The target is an ORF6C domain-containing protein from an unclassified Clostridium, and the sequence used here may represent just one domain of it.

Target sequence: MSLIREAVEEIYSHIKRKTFKIFGEIRTAAYVKFCRDVQFDIDSQIKREYGVSSFWEFETEDLADVHDFIDCYTLTRYLDEKIRKEK

The site is largely helical and mixes charged side chains with aromatic and aliphatic ones. The binder is an antibody Fv.

Starting sequences: VH: QVQLQQSGPEDVKPGASVKISCKASGYDYLFGYTENNWVKQSPGKGLEWLAHIDDDGLPFYNPSLKSRATLTVDKSSSTVYLELRSLTSEDSSVYYCARDVGPPRHDQKVYWGQGTTVTVSS VL: DIVMTQTPSSLPVSLGDQASISCRSSQSLLDDLIPIIKEWYLQKPGQSPKLLIYKVSNRSSGVPDRFSGSGSGTDFTLKISRVEAEDLGIYYCFQESALGSTFGAGTKLELK

Residues are numbered sequentially along each chain, without an antibody numbering scheme. All structures and binding outcomes are computational estimates, and none has been measured. Each step modifies the parent sequence, meaning the best design up to that point.

## Step 1: Heavy-chain 31 and 54

Heavy-chain F31→M + D54→I replaces residues that only graze target Y12 and K16, respectively. When the pair is introduced, predicted binding weakens, and the starting design remains the parent. No reliable pose emerges, so the contacts cannot explain the loss.

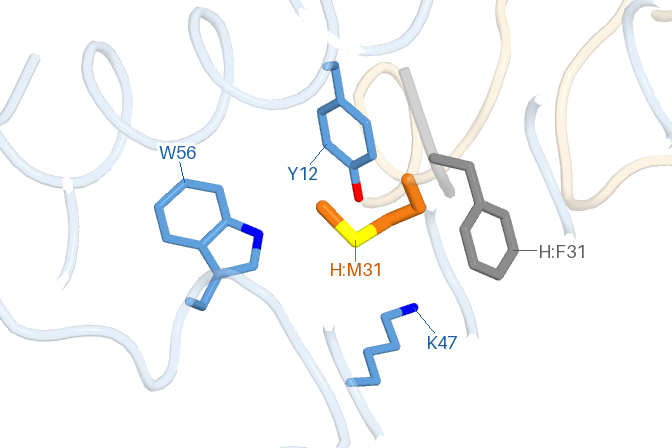
Heavy-chain F31→M is overlaid on the parent pose near target Y12, K47 and W56, with the old side chain gray, the new one orange and target residues blue. Each close-up shows one of several predicted models, with close polar atoms joined by dashes; some don't hold up in repeat predictions, and the text doesn't count them.

## Step 2: Heavy-chain 27, 29 and 55

In heavy-chain Y27→T + Y29→H + D55→K, neither tyrosine has a steady target contact, and the aspartate brushes target K16. Computationally, the variant binds far less favorably than the parent sequence and is dropped. Its pose is uncertain. Repulsion between the new lysine and target K16 is plausible, though the tyrosines may also support the loop.

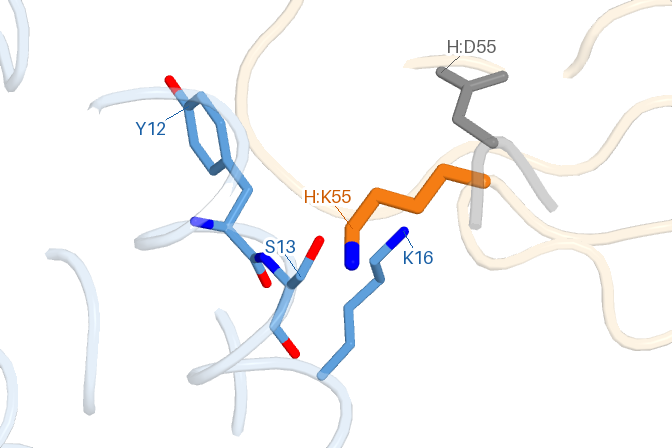
Heavy-chain D55→K is overlaid on the parent pose near target Y12, S13 and K16.

## Step 3: Heavy-chain 31

Heavy-chain F31→L alone replaces the ring that grazes target Y12. The prediction is worse than for the parent, which stays. The complex cannot be modelled with confidence, but leucine appears to be a poor replacement in this version of the loop.

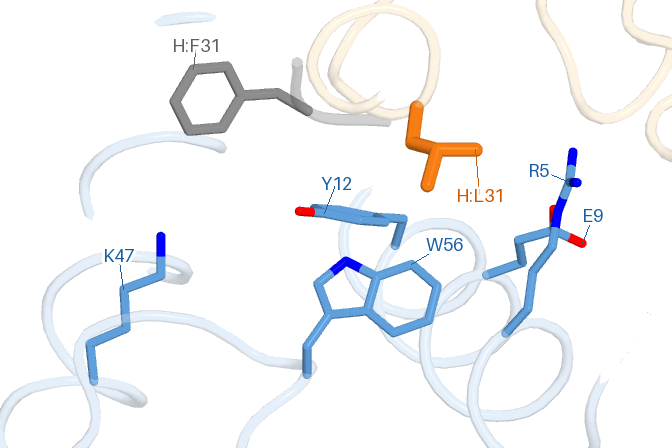
Heavy-chain F31→L is overlaid on the parent pose near target R5, E9, Y12 and W56.

## Step 4: Heavy-chain 31, 33 and 34

Heavy-chain F31→L + Y33→F + T34→G combines that leucine with nearby substitutions. Heavy-chain Y33 lies against target Y12, I15, Q39 and D43 and hydrogen-bonds to the last, while the threonine has no steady partner. With these changes, the binder likely ranks above the parent sequence, and it takes over.

The leucine settles against target R5, V8, E9, Y12 and W56. The new phenylalanine loses the hydrogen bond but keeps the packing, adding target K16 and a backbone hydrogen bond to target R36, which the glycine skims. Heavy-chain P103 meets target F40, and heavy-chain R105 stops packing against target D37. Since leucine alone scores poorly, its neighbors probably help the loop seat it, perhaps through glycine's flexibility.

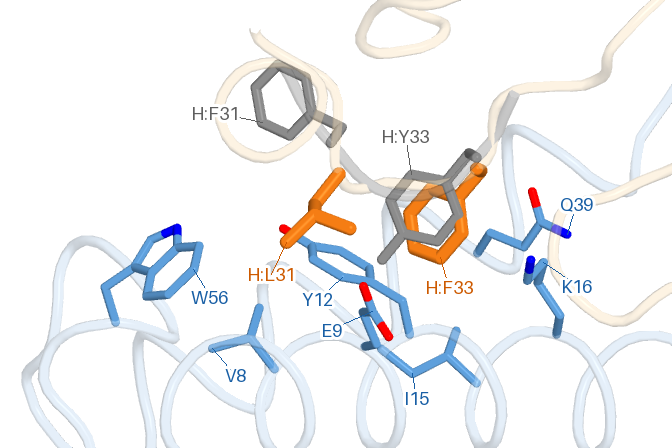
Heavy-chain Y33→F + F31→L is shown with target V8, E9, Y12, I15, K16, Q39 and W56.

## Step 5: Heavy-chain 28 and 58, light-chain 32 and 37

Heavy-chain D28→S + L58→K accompanies light-chain D32→S + I37→L. Heavy-chain D28 forms a salt bridge with target R5, light-chain I37 rests on target V32, and the others lack steady contacts. Introducing the set improves predicted binding, and all four are carried forward.

The bridge to target R5 disappears, leucine keeps the contact with target V32, and the new lysine grazes target F20. Salt bridges form from heavy-chain D54 and K75 to target K16 and E9, respectively, and from light-chain K55 to target D37. Better overall charge pairing may explain the gain.

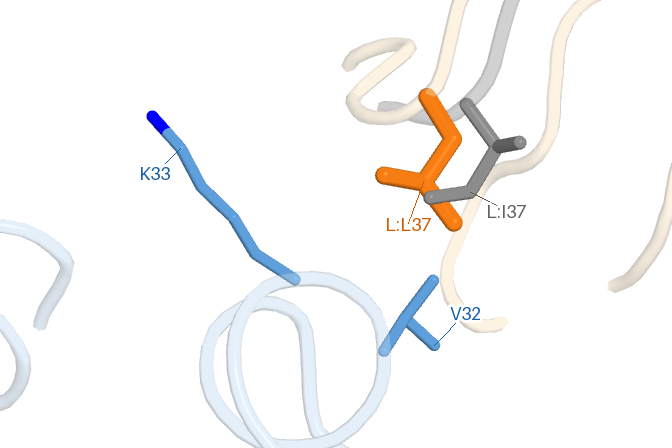
Light-chain I37→L is shown with target V32 and K33.

## Step 6: Heavy-chain 56, 60 and 102

Heavy-chain D56→I + F60→Q + G102→H replaces an aspartate that hydrogen-bonds to target S13 and pairs with target K16, a ring on target R27, and a glycine skimming target R36. Computationally, this binder compares unfavorably with the parent and is set aside.

The pose shifts. Isoleucine meets target K16 and F20 and histidine meets target R36, but glutamine hardly reaches target R27. Heavy-chain D54 and K75 also lose their salt bridges. The added packing probably fails to repay the lost polar interactions.

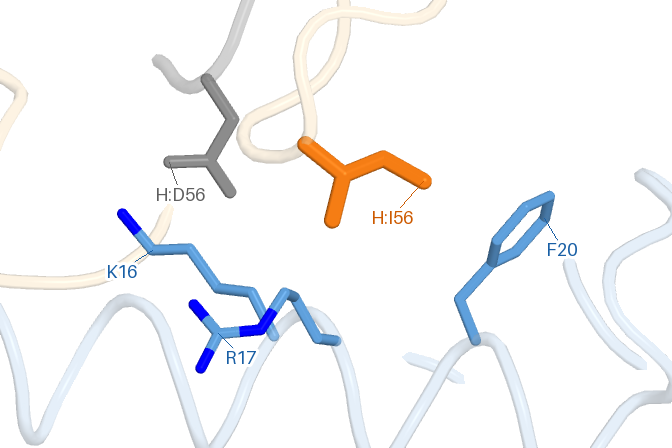
Heavy-chain D56→I is shown near target K16, R17 and F20, with the parent overlaid on the new pose.

## Step 7: Heavy-chain 33 and 105, light-chain 96

Heavy-chain F33→E + R105→W is combined with light-chain E96→W. The phenylalanine sits among target Y12, I15, K16, Q39 and D43, the arginine has no steady partner, and the light-chain glutamate pairs with target R27 and touches target V32. The predicted result is far worse, so the parent stands. No dependable pose is found. Likely liabilities are a carboxylate in the ring's place near target D43 and the loss of the partner for target R27.

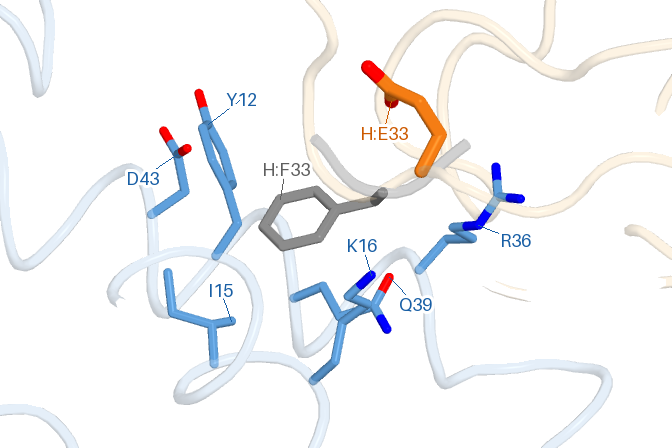
Heavy-chain F33→E is overlaid on the parent pose near target Y12, I15, K16, R36, Q39 and D43.

## Step 8: Heavy-chain 31, 54 and 56, light-chain 96

Heavy-chain L31→M + D54→Y + D56→H joins light-chain E96→W. The leucine contacts target V8, E9, Y12 and W56, the aspartates pair with target K16, and the glutamate pairs with target R27. With these substitutions, the binder likely ranks far below the parent and is discarded. Its pose is unresolved, but stripping acidic partners from basic target residues is a reasonable explanation.

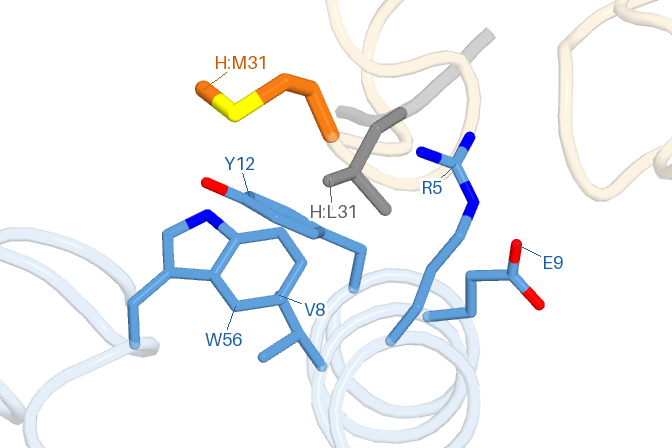
Heavy-chain L31→M is overlaid on the parent pose near target R5, V8, E9, Y12 and W56.

## Step 9: Heavy-chain 30

Heavy-chain L30→G removes a side chain that scarcely reaches target R5. When it is introduced, predicted binding improves, giving a new parent sequence.

The glycine lightly touches target E9 and Y12. Heavy-chain E35 gains a salt bridge to target R36, while heavy-chain L31 gives up its packing against target Y12. The benefit is probably indirect, with glycine letting the loop settle differently.

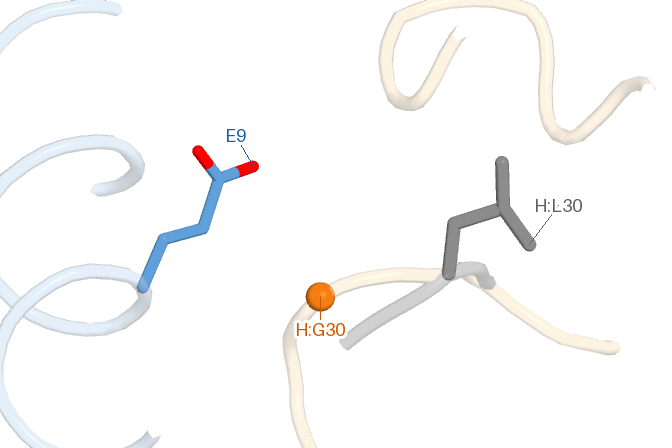
Heavy-chain L30→G is shown with target E9.

## Step 10: Heavy-chain 32 and 55, light-chain 36

Heavy-chain G32→R + D55→G comes with light-chain I36→F. The original glycine skims target Y12 and K16, the aspartate brushes target K16, and the isoleucine lies on target A29, V32 and K33. Computationally, the variant binds much less favorably and is not kept. Without a trustworthy pose, charge repulsion near target K16 and crowding by the larger side chains remain conjectures.

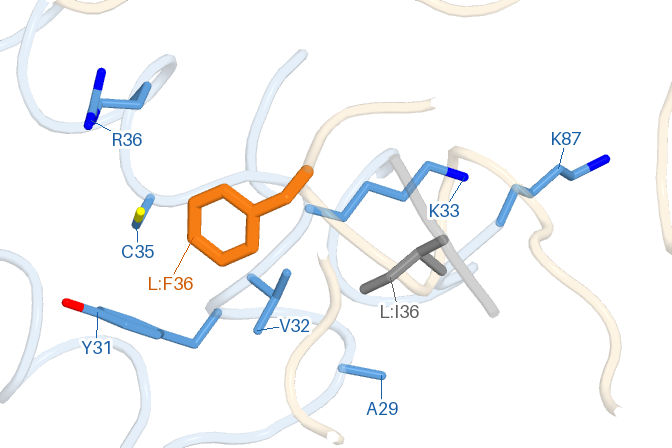
Light-chain I36→F is overlaid on the parent pose near target A29, V32, K33 and R36.

## Step 11: Heavy-chain 102 and 103

Heavy-chain G102→Y + P103→L alters CDR-H3, where the glycine has no steady contact and the proline rests on target F40. The prediction is better than for the parent, and both substitutions are adopted.

Tyrosine lies against target R36 and F40, while leucine only grazes the latter. Heavy-chain H106 gains a hydrogen bond to target D37, and heavy-chain D56 packs against target S13. In exchange, heavy-chain F33 loses its hold on target R36 and D43, and heavy-chain D54 loses its salt bridge. An aromatic ring suits both arginine and phenylalanine, making tyrosine a plausible contributor, although its effect is not isolated.

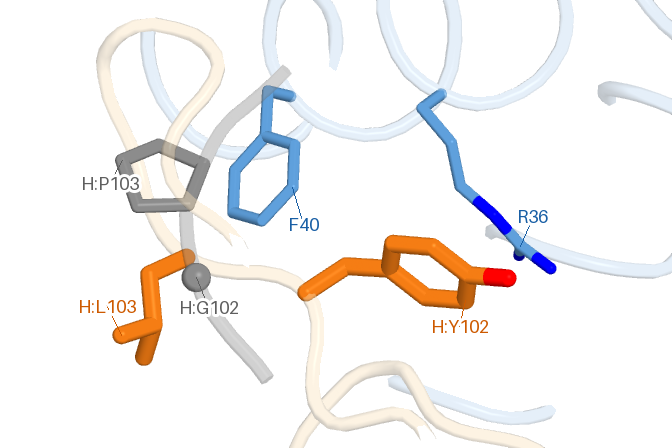
Heavy-chain G102→Y + P103→L is shown with target R36 and F40.

## Step 12: Heavy-chain 32, light-chain 56

Heavy-chain G32→V + light-chain V56→G replaces a glycine skimming target Y12 and a valine with no steady target contact. With this pair, the binder likely ranks far below the parent, which is retained.

Neither new residue engages the target. Heavy-chain L31 trades target R5 for Y12, light-chain K55 replaces heavy-chain H106 at target D37, and light-chain A98 leaves target T28. These exchanges do not readily explain so large a loss, and backbone strain is possible.

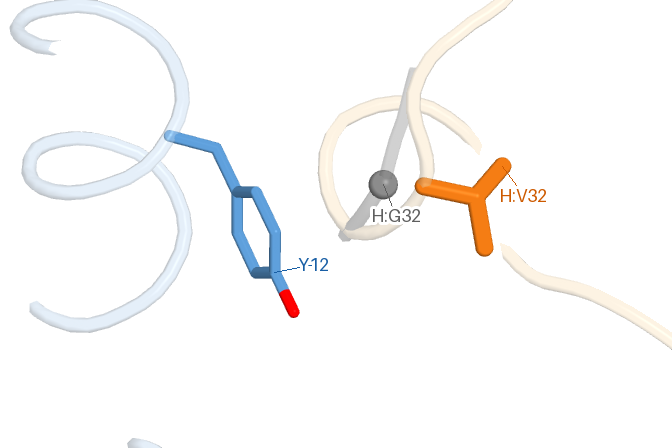
Heavy-chain G32→V is shown with target Y12.

## Step 13: Heavy-chain 28, 30 and 32

Heavy-chain S28→T + G30→D + G32→Y enlarges small CDR-H1 residues that lightly touch the target around R5, E9 and Y12. Introducing them greatly weakens predicted binding, and they are dropped.

The binder moves, and none of the new residues makes a steady contact. Despite gains elsewhere, heavy-chain Y29 loses its backbone hydrogen bond to target R5, and heavy-chain L31 leaves target R5 and V8. The small residues may be needed to position their neighbors.

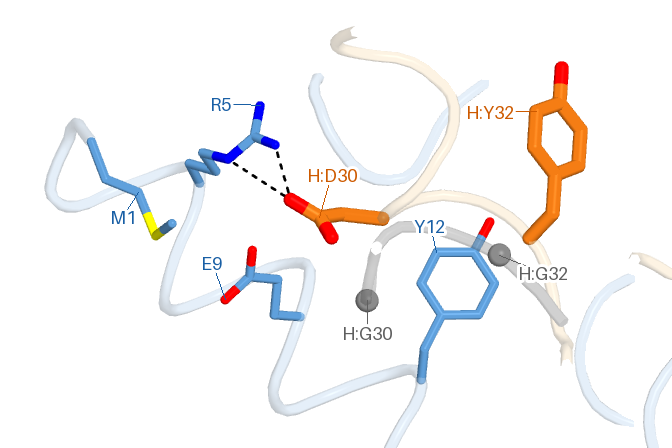
Heavy-chain G32→Y + G30→D is shown with target M1, R5, E9 and Y12.

## Step 14: Heavy-chain 58

Heavy-chain K58→L restores the starting residue where lysine now lies against target F20. Computationally, the reversion binds less favorably, so lysine stays. Leucine touches the same ring, and contacts alone do not explain the difference. Lysine may suit a partly exposed position, offering a hydrocarbon stem for packing and a charged tip for solvent.

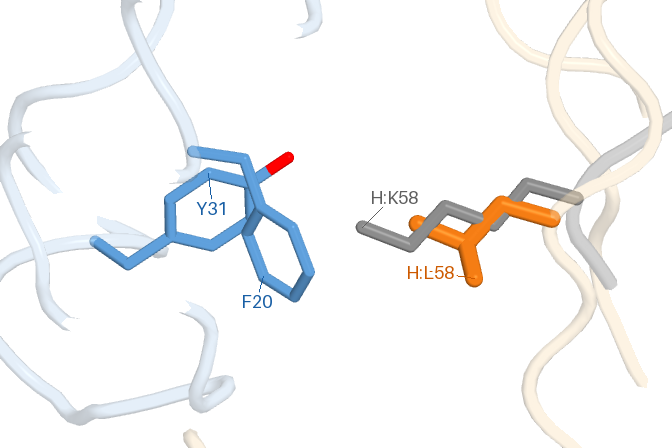
Heavy-chain K58→L is shown with target F20 and Y31.

## Step 15: Heavy-chain 29, 33 and 60, light-chain 98

Heavy-chain Y29→F + F33→W + F60→Y accompanies light-chain A98→S. In order, the old residues contact the target at R5, the surface formed by Y12, I15, K16, Q39 and F40, then R27 and T28. The computed outcome is worse, leaving the parent in place.

Those contacts persist, tryptophan adds a hydrogen bond to target D43, and serine reaches target A29. Heavy-chain D54 regains its salt bridge, but heavy-chain H106 loses its bond to target D37. The cause is unclear, and added contacts evidently do not guarantee a better prediction.

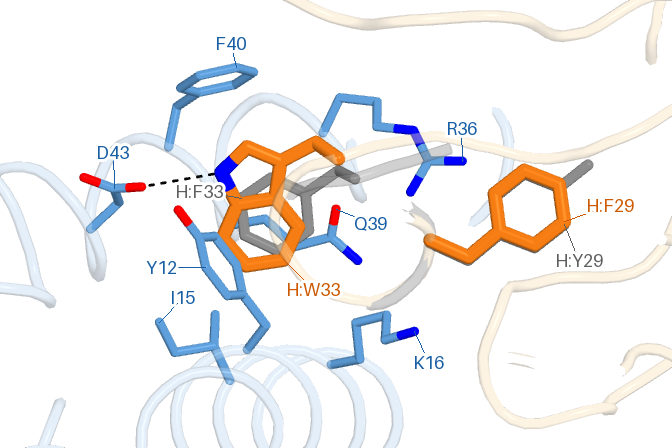
Heavy-chain F33→W + Y29→F is shown with target Y12, I15, K16, Q39, F40 and D43.

## Step 16: Heavy-chain 32, 33 and 56

Heavy-chain G32→L + F33→Y + D56→M changes the glycine beside target Y12, the adjacent packed ring, and the aspartate bonded to target S13 and K16. With this set, the binder likely ranks far below the parent and is rejected.

Leucine makes a backbone hydrogen bond to target K16, tyrosine bonds to target D43, and methionine lies on target K16, R17 and F20. The aspartate's polar interactions vanish, as does the bond from heavy-chain H106 to target D37. Losing the aspartate, the glycine or both probably outweighs the additions.

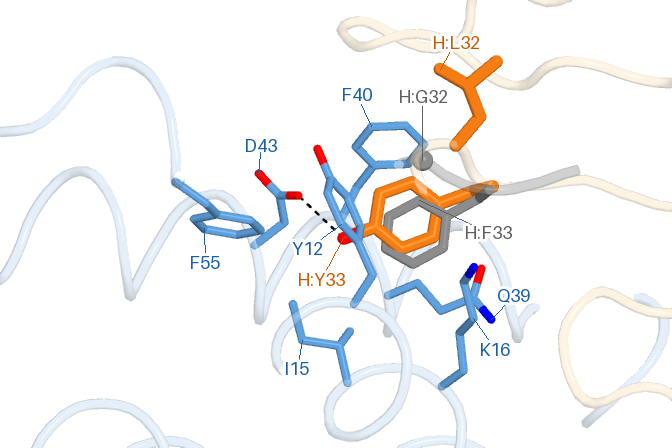
Heavy-chain F33→Y + G32→L is shown with target Y12, I15, K16, Q39, F40 and D43.

## Step 17: Heavy-chain 31, 102 and 104, light-chain 34

Heavy-chain L31→F + Y102→H + P104→Y is paired with light-chain I34→L. The old leucine contacts target R5, V8, E9 and W56, the tyrosine target R36 and F40, and the proline target F40, while the isoleucine has no steady partner. When these are introduced, predicted binding falls sharply, and the parent stays.

Phenylalanine and histidine preserve their positions' packing and add, respectively, contact with target Y12 and a hydrogen bond to target R36. The new tyrosine hardly reaches target F40. Heavy-chain D56 and K58 lose packing against target S13 and F20, suggesting that the changes together disturb the seating of CDR-H2.

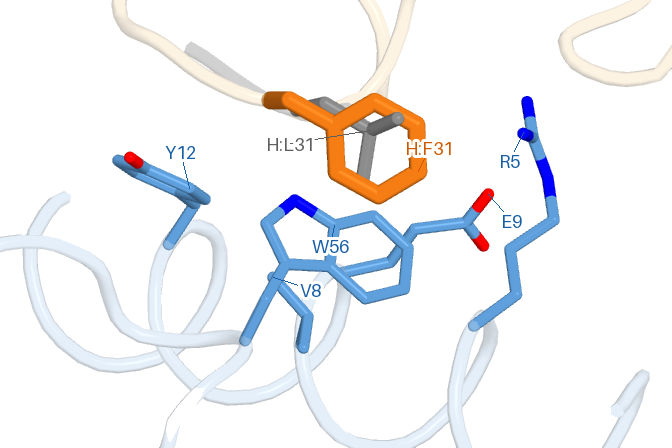
Heavy-chain L31→F is shown with target R5, V8, E9, Y12 and W56.

## Step 18: Heavy-chain 104

Heavy-chain P104→S replaces the proline resting on target F40. Computationally, the variant binds comparably to the parent sequence, which is kept. Serine only brushes that ring and heavy-chain H106 loses its bond to target D37, but heavy-chain R105 moves onto target F40, perhaps compensating.

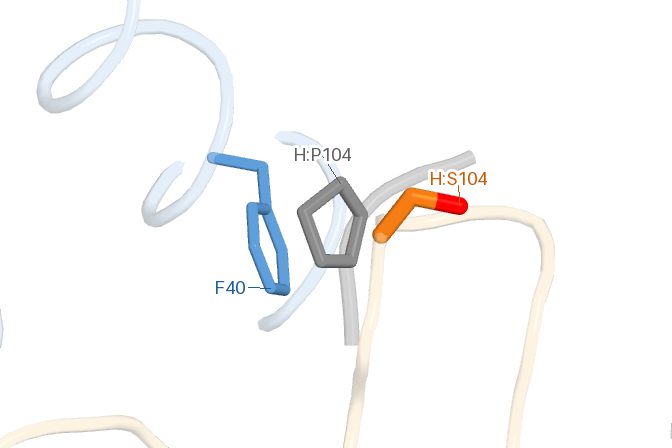
Heavy-chain P104→S is shown with target F40.

## The resulting design

The best design is the one from step 11, which accumulates the substitutions of steps 4, 5, 9 and 11. It is predicted to bind far better than the start, with a confidently modelled interface.

Final sequences: VH: QVQLQQSGPEDVKPGASVKISCKASGYSYGLGFGENNWVKQSPGKGLEWLAHIDDDGKPFYNPSLKSRATLTVDKSSSTVYLELRSLTSEDSSVYYCARDVYLPRHDQKVYWGQGTTVTVSS VL: DIVMTQTPSSLPVSLGDQASISCRSSQSLLDSLIPILKEWYLQKPGQSPKLLIYKVSNRSSGVPDRFSGSGSGTDFTLKISRVEAEDLGIYYCFQESALGSTFGAGTKLELK

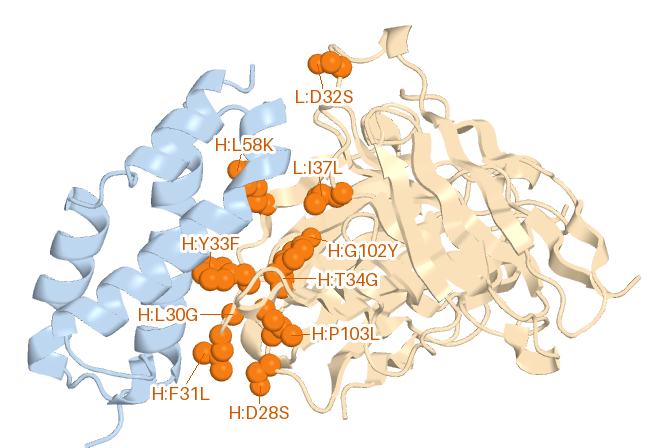
The final complex is shown with the target pale blue, the binder pale orange and side chains that differ from the start as orange spheres.

The predictions favor hydrophobic anchors among small residues in heavy-chain CDR-H1. Leucine at 31 covers target R5, V8, E9 and W56, and phenylalanine at 33 covers target Y12, I15, K16, Q39 and F40. Glycines at heavy-chain 30, 32 and 34 probably let these anchors seat. Further packing comes from heavy-chain Y102 on target R36 and F40 and from aliphatic light-chain I36 and L37 on target V32. Lysine is preferred to leucine at heavy-chain 58, beside target F20, whereas heavy-chain 104 accepts proline or serine.

The favored design also gives the target's basic residues acidic partners: heavy-chain D56 for target K16, heavy-chain E35 for target R36, and light-chain E96 for target R27. The predictions disfavor variants that remove heavy-chain D56 or light-chain E96, enlarge heavy-chain G32, or put an acid at heavy-chain 33, although each of these changes appears only alongside others. Overall, they favor keeping the charge pairs and loop glycines over adding bulk for extra contact.